How can a small protein grip a surface where greasy side chains lie among charged ones? The site considered here, on a cell wall hydrolase from Rhodospirillales, mixes helical leucines and a methionine with arginines and an aspartate. A binder has to cover the former without stranding the charges of the latter. All structures and outcomes below are computed, and none is measured.

Target sequence, possibly a single domain: MSTPILATAADLDIMARTLWAEARGEGIPGMMAVAHVICERRRRRRWYGKSVPGFDDHTIAAVCRKEWQFSCWNAGDPNLPKLLAVDLSDRHFRRAMLVACAVVNGEAGYGDITQGSDHYYAMNTPIPKWARGRQHVVAIGRHLFFNDIP

Starting nanobody: QVQLQESGGGLVQAGSSLRLACAATGSLSSIDYVGWYRQAPGKQRGMVAIITTDGDALYADSVKGRFTISRDNAKNTVYLQMNSLKPEDTATYYCHALKFTYRGGVLSKTDYWGQGTQVTVSS

This is the structural model for those sequences.
Amino acid sequence: MSTPILATAADLDIMARTLWAEARGEGIPGMMAVAHVICERRRRRRWYGKSVPGFDDHTIAAVCRKEWQFSCWNAGDPNLPKLLAVDLSDRHFRRAMLVACAVVNGEAGYGDITQGSDHYYAMNTPIPKWARGRQHVVAIGRHLFFNDIP
Amino acid sequence: QVQLQESGGGLVQAGSSLRLACAATGSLSSIDYVGWYRQAPGKQRGMVAIITTDGDALYADSVKGRFTISRDNAKNTVYLQMNSLKPEDTATYYCHALKFTYRGGVLSKTDYWGQGTQVTVSS
Repeated sequence: MSTPILATAADLDIMARTLWAEARGEGIPGMMAVAHVICERRRRRRWYGKSVPGFDDHTIAAVCRKEWQFSCWNAGDPNLPKLLAVDLSDRHFRRAMLVACAVVNGEAGYGDITQGSDHYYAMNTPIPKWARGRQHVVAIGRHLFFNDIP
Repeated sequence: QVQLQESGGGLVQAGSSLRLACAATGSLSSIDYVGWYRQAPGKQRGMVAIITTDGDALYADSVKGRFTISRDNAKNTVYLQMNSLKPEDTATYYCHALKFTYRGGVLSKTDYWGQGTQVTVSS
């Protein structure tokens, strides 16, 4: 069971939008998996949430908005205008918000199903360079999760 | 506002079944999630099962295949069917409802809790 993470309302909003864009078709378990990767990156600190314009270092928001890490935030990504427009009338966004809050608060039953993963990629995309020659630790929905990527 | 009242708890033998009900006052249609949490003495309260207005359900690993959550919108009631009960299922079971809103652009969460119903499973 994970310990609660200090998070602002803005952290939760940005996290929920990231989960929505990355996993809205994956159900609660898929969103939980992505949420725990975000939290693991925050916990490890490294470059994951460092020097992100407009955000304090090593916050959940900084991790989500780190350039090149969650492509849904990149200019020109087809999900970007959608994730900026989505609101609580969308059932998948309500689901994303539930998961973000529960995972950040360390609620029992919303634990890390990724075995401490800090990387993942979608099965329907080309294998990333960092994943070549490595074994995923678990598959959840359409995503393959990897631990201890250098 | 929403008020929640649990029923159906009791003392049963291992292997038995129970059906918990959570009757709501106020509309559950405005609530994002309804579910069951449980807390045993000395333990953290934990999610058992949740269900959306669309019928999507999530279960804790410890109850998958044994418990089923369902929703009757006409009766404004959520049920937890608990089969193959084990002593480890002994706990106070709470009905929980959750609503998100934005107030002035800032995210807000509202939780509604029932008073709880005791389930005791003897070996």

Numbering is sequential along each chain, not by an antibody scheme. The nanobody's CDR3 lies over the hydrophobic patch, while CDR1 and CDR2 face target Arg91, Arg94 and Arg95. Each mutant is made from, and compared with, the best nanobody so far, called the baseline.

The first substitution, Phe100Tyr, adds a hydroxyl to a CDR3 ring nestled among target Leu88, Met97, Leu98 and Cys101. Predicted affinity decreases sharply. No reliable binding position emerges, perhaps because a polar group is costly to bury here.

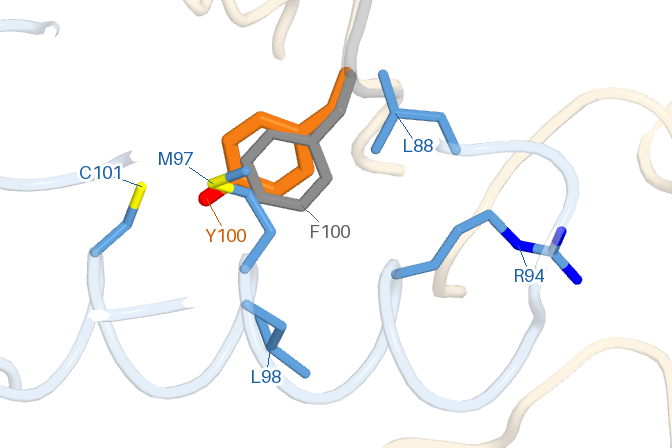
Phe100Tyr overlaid on the baseline pose, with the old side chain gray, the new one orange, and target Leu88, Met97, Leu98 and Cys101 blue. Only one of the repeated predictions is pictured each time, with dashes for its possible hydrogen bonds; the text follows the consensus of the predictions, so the two can differ.

Lys109Phe replaces a CDR3 lysine that rests against target Cys101. The modelled interaction gets much weaker. The nanobody cannot be placed with confidence, and a rigid ring may not fit where the flexible chain does.

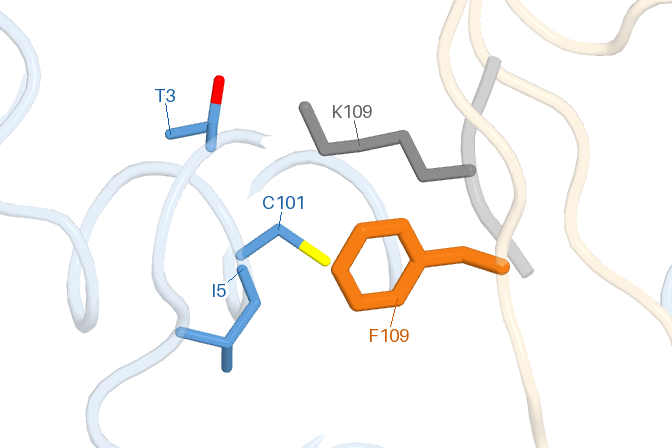
Lys109Phe near target Thr3, Ile5 and Cys101.

The next mutant combines Asp56Tyr, Leu58Ser and Tyr102Trp. In CDR2, Asp56 pairs with target Arg91 and Arg95, and Leu58 touches target Ile28 and Tyr110. In CDR3, Tyr102 hydrogen-bonds to target Asp13 and leans on Leu88. This mutant is far less likely to bind, by the model. Its placement is uncertain, and no single substitution can be blamed.

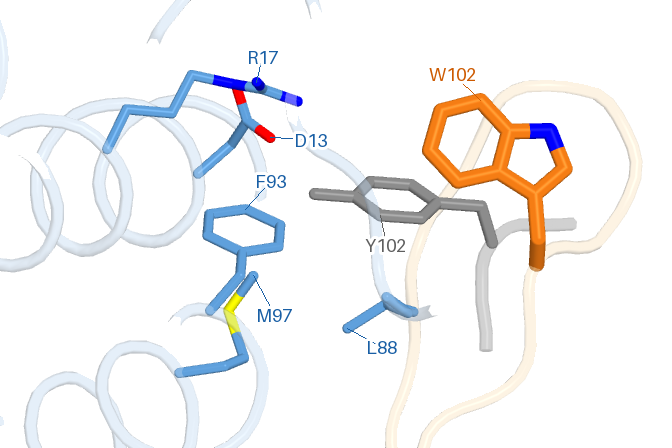
Tyr102Trp overlaid on the baseline pose, near target Asp13, Arg17 and Leu88.

Tyr102Glu puts an acid in place of that same partner of target Asp13. It is expected to reduce affinity greatly. No dependable complex results, plausibly because repulsion between carboxylates replaces a hydrogen bond.

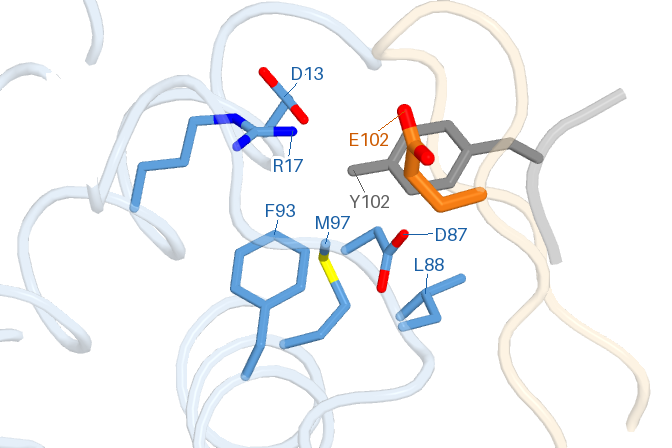
Tyr102Glu overlaid on the baseline pose, near target Asp13, Arg17 and Asp87.

Leu58Val shortens the CDR2 side chain touching target Ile28 and Tyr110. Predicted affinity decreases steeply. There is no trustworthy pose to inspect, but this baseline may depend on leucine's reach.

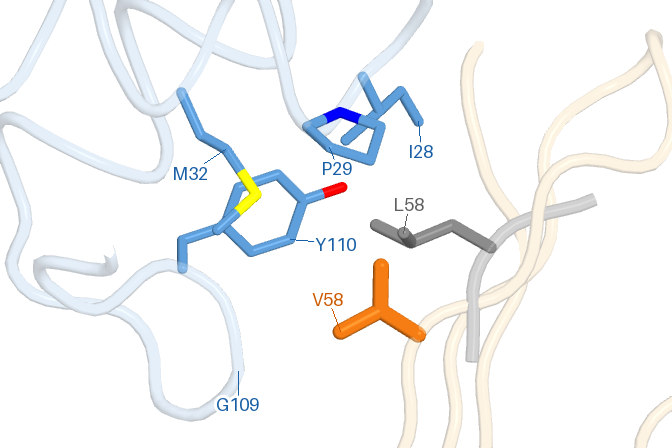
Leu58Val near target Ile28 and Tyr110.

Leu107Val trims a CDR3 leucine that sits against target Leu12 and Met97. The modelled interaction gets far weaker. How this mutant would dock is unclear, but valine, shorter and branched closer to the backbone, may fail to cover those two nonpolar side chains.

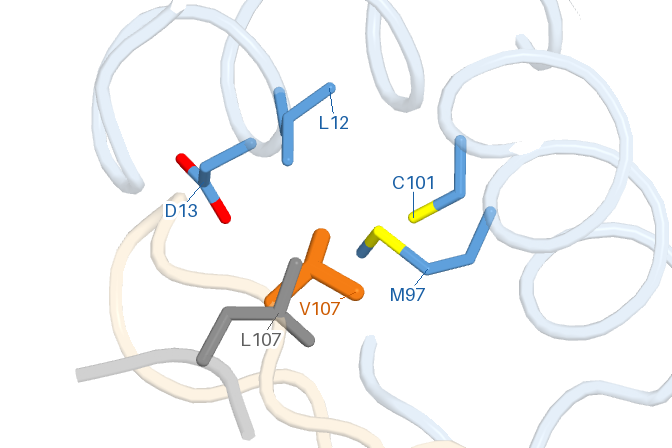
Leu107Val overlaid on the baseline pose, near target Leu12, Asp13, Met97 and Cys101.

Thr52Asp puts a charge on a CDR2 position with no lasting target contact. The modelled interaction gets much stronger, and this mutant becomes the baseline. Asp52 forms a salt bridge with target Arg94, the likely source of the gain. Elsewhere, framework Gln44 now hydrogen-bonds to the backbone of target Gly106 and touches Ala108, while binder Asp54 loses its bridge to target Arg91.

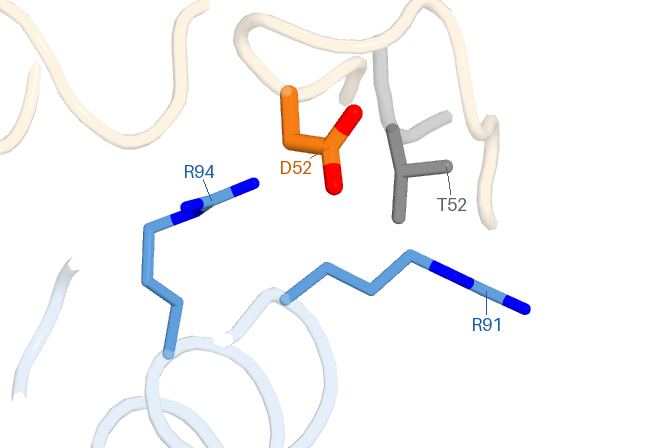
Thr52Asp near target Arg91 and Arg94.

Val34Leu, Leu58Ala and Val106Thr come together. Val34 in CDR1 has no regular target partner, Leu58 meets target Ile28, and Val106 in CDR3 grazes target Ala9. Predicted affinity decreases. These positions keep the same contacts and binder Tyr33 gains one with target Arg95, so the contacts do not explain the loss.

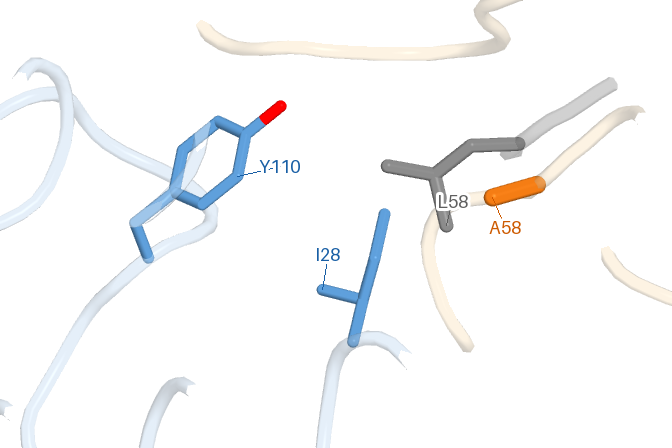
Leu58Ala near target Ile28 and Tyr110.

Val34Leu alone enlarges that CDR1 residue outside the contact surface. The modelled interaction gets weaker. Leucine does not engage the target either, but it may disturb the packing that supports the loops, which could also affect the previous mutant.

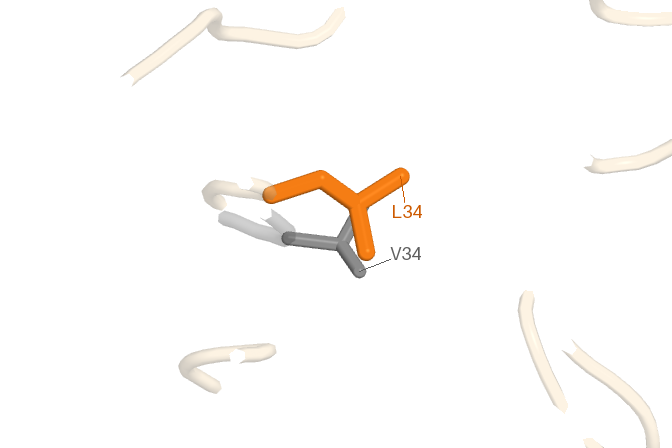
Val34Leu, with no target residue close enough to draw.

Next come Tyr33Phe, Thr53Ile and Leu58Val. Tyr33 in CDR1 lies against target Arg94 and Leu98, Thr53 in CDR2 just brushes Arg94, and Leu58 touches target Ile28. The combination is expected to enhance affinity, and all three join Asp52 in the baseline. Phe33 keeps both partners and adds target Arg95, Ile53 settles against Arg94, and Val58 still reaches Ile28. Nonpolar cover for the arginines' aliphatic stems may help, though no substitution is isolated. Val58, costly in the starting nanobody, is tolerated in this company.

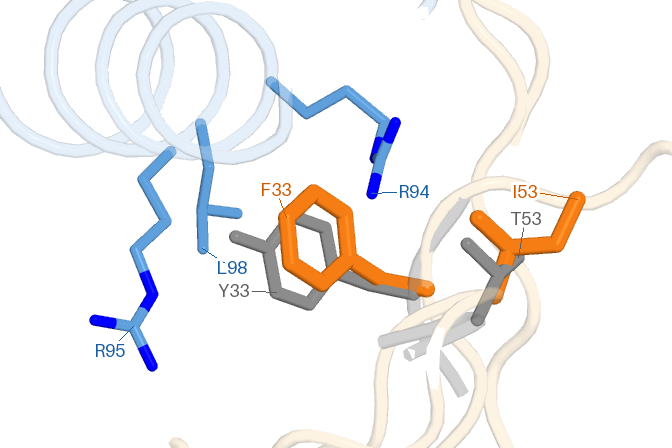
Tyr33Phe and Thr53Ile near target Arg94, Arg95 and Leu98.

Phe100Met swaps the ring among target Leu88, Met97, Leu98 and Cys101 for a flexible chain. By the model, binding becomes far less likely. Met100 touches target Leu88, Arg94 and Met97 but misses Leu98 and Cys101. Binder Leu107 leaves target Leu12, and the Gln44 hydrogen bond disappears. New salt bridges elsewhere do not compensate, suggesting that the ring's shape matters.

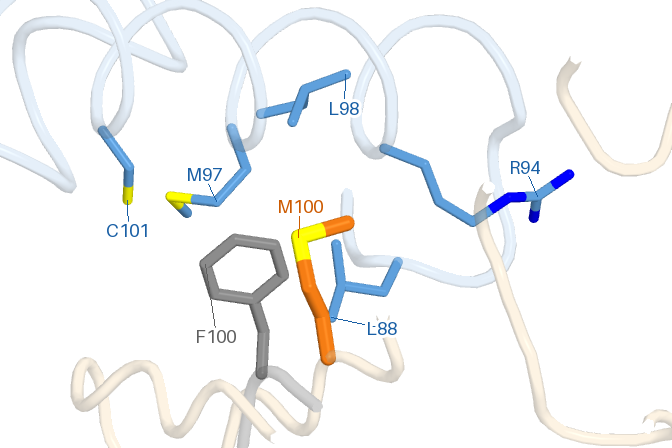
Phe100Met among target Leu88, Arg94, Met97, Leu98 and Cys101.

Gly55Asp in CDR2 and Lys99Arg in CDR3 alter residues without stable target contacts, and Tyr102Arg accompanies them at the tyrosine touching target Asp13 and Leu88. Predicted affinity decreases. Asp55 and Arg99 find no partner. Arg102 bridges to Asp13 but leaves Leu88 and sits near target Arg17, a like charge that may offset contacts gained elsewhere.

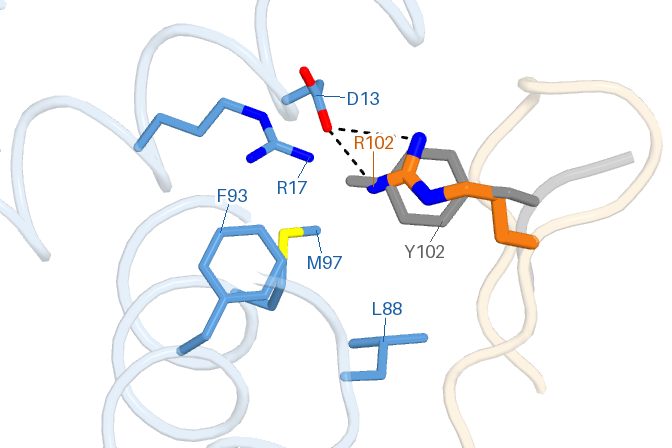
Tyr102Arg near target Asp13, Arg17 and Leu88.

Tyr102Arg by itself replaces the same ring beside target Asp13 and Leu88. It is expected to reduce affinity. The arginine again pairs with Asp13 close to Arg17. The pose shifts, and binder Leu107 and Lys109 lose target Leu12 and Cys101, respectively. A salt bridge next to a like charge seems a poor trade for tyrosine's hydrogen bond and packing.

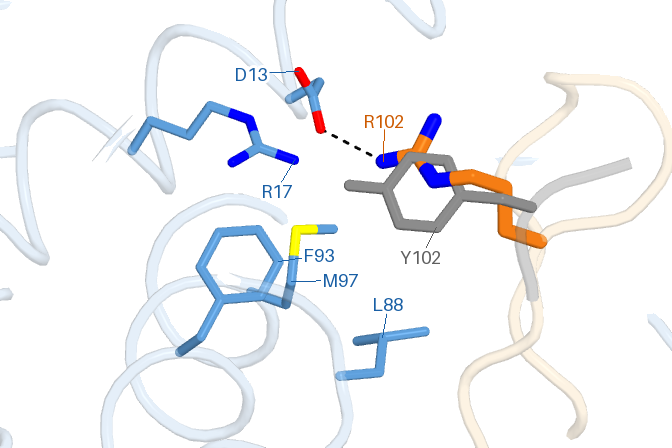
Tyr102Arg alone, near target Asp13, Arg17 and Leu88.

Asp52Ser, Thr101Ile and Lys109Val change the acid paired with target Arg94, a CDR3 threonine skimming target Leu88, and the lysine against target Cys101. Predicted affinity is about unchanged, and the baseline stays. Ser52 grazes target Leu98, Ile101 has no consistent partner, and Val109 meets target Ala9. In a shifted pose, binder Phe33 leaves the arginines for target Met97 and Cys101, so new hydrophobic contacts may balance the lost bridge.

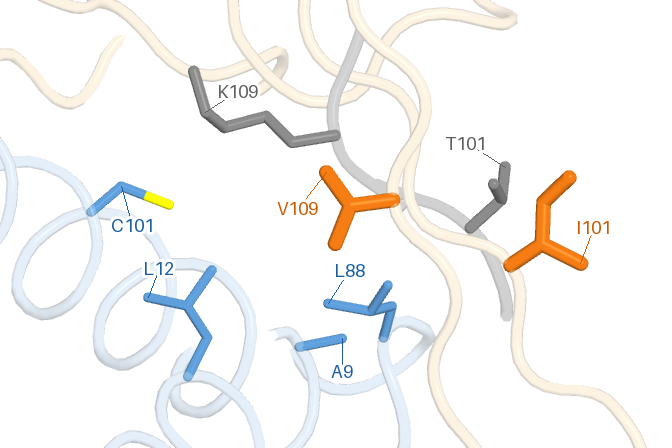
Lys109Val and Thr101Ile near target Ala9, Leu12, Leu88 and Cys101.

Asp54Tyr replaces a CDR2 acid that, in this baseline, pairs with target Arg94. The modelled interaction gets weaker. Tyr54 only brushes target Ser89 and Arg94, and the lost charge pairing probably outweighs a new bridge from binder Asp56 to target Arg95.

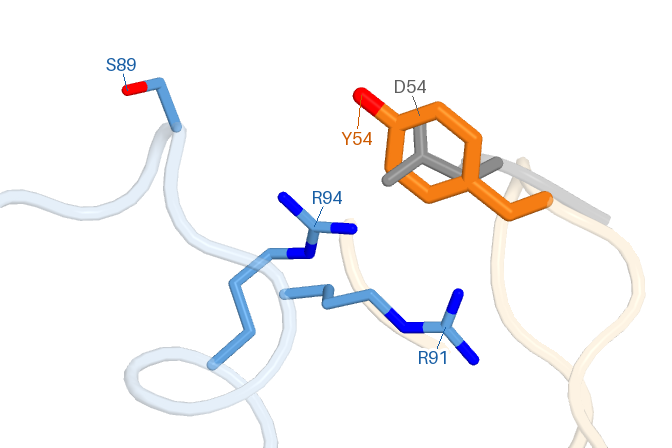
Asp54Tyr near target Ser89, Arg91 and Arg94.

Asp54Trp, Tyr102Ser and Leu107Trp replace that acid, the tyrosine bonded to target Asp13, and a CDR3 leucine against target Leu12 and Met97. The mutant is less likely to bind, by the model. Trp54 lies along target Arg91 and Arg94, and Ser102 loses contact. Trp107 takes over the hydrogen bond to Asp13 and touches target Leu88, Phe93 and Met97. The added bulk apparently cannot repay the losses, which include the Gln44 hydrogen bond.

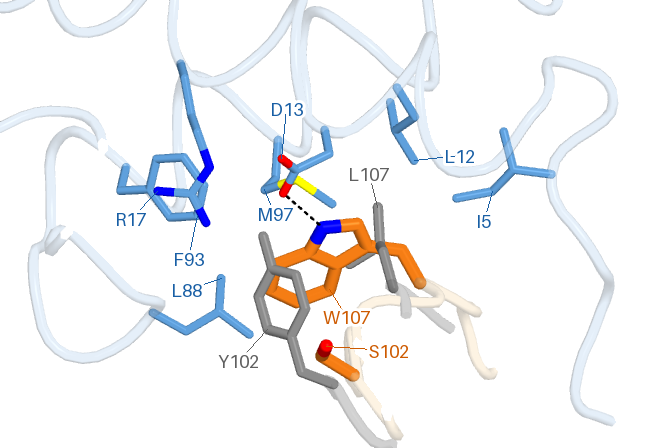
Leu107Trp and Tyr102Ser near target Leu12, Asp13, Leu88, Phe93 and Met97.

Asp56Glu, Phe100Leu and Leu107Gln alter the acid paired with target Arg91, the ring in the hydrophobic patch, and the leucine beside target Leu12 and Met97. Predicted affinity decreases. Glu56 switches to target Arg95, while Gln107 keeps leucine's partners and hydrogen-bonds to the backbone of target Ala9. Leu100, like methionine, misses target Leu98 and Cys101. That may outweigh the polar contacts gained, although it is not isolated here.

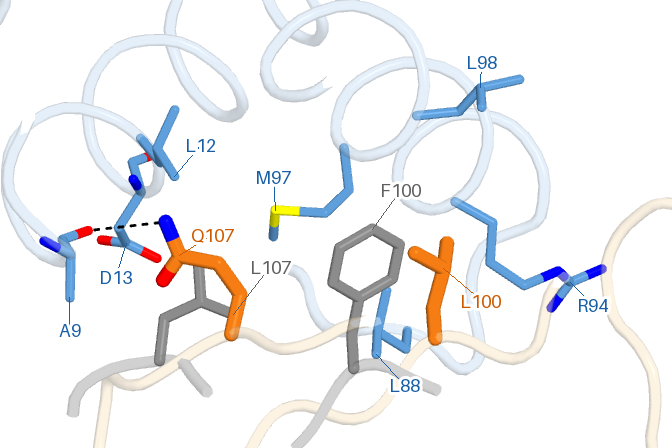
Phe100Leu and Leu107Gln near target Ala9, Leu12, Leu88, Met97 and Leu98.

The best design overall carries Tyr33Phe, Thr52Asp, Thr53Ile and Leu58Val, and its predicted affinity is far higher than the starting nanobody's.

Final sequence: QVQLQESGGGLVQAGSSLRLACAATGSLSSIDFVGWYRQAPGKQRGMVAIIDIDGDAVYADSVKGRFTISRDNAKNTVYLQMNSLKPEDTATYYCHALKFTYRGGVLSKTDYWGQGTQVTVSS

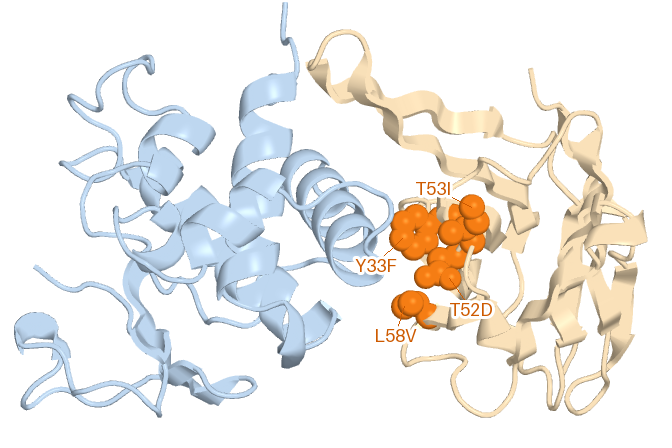
The final complex, with the target pale blue, the binder pale orange, and side chains that differ from the start as orange spheres.

The predictions favor a binder that meets the target's arginines with both charge and nonpolar cover. Aspartates at binder positions 52 and 54 pair with target Arg94, and another at 56 pairs with Arg91, while binder Phe33 and Ile53 lie against Arg94. On the hydrophobic patch, they favor phenylalanine at 100, reaching target Leu98 and Cys101, and leucine at 107. At 102 they favor tyrosine, which offers target Asp13 an uncharged hydrogen bond while covering Leu88.

They disfavor a hydroxyl or a nonaromatic chain at 100, either charge at 102, a shorter chain at 107, phenylalanine at 109, an aromatic in place of Asp54, and leucine at 34. Position 58 depends on its context. Extra polar contacts generally fail to make up for lost CDR3 packing in these models.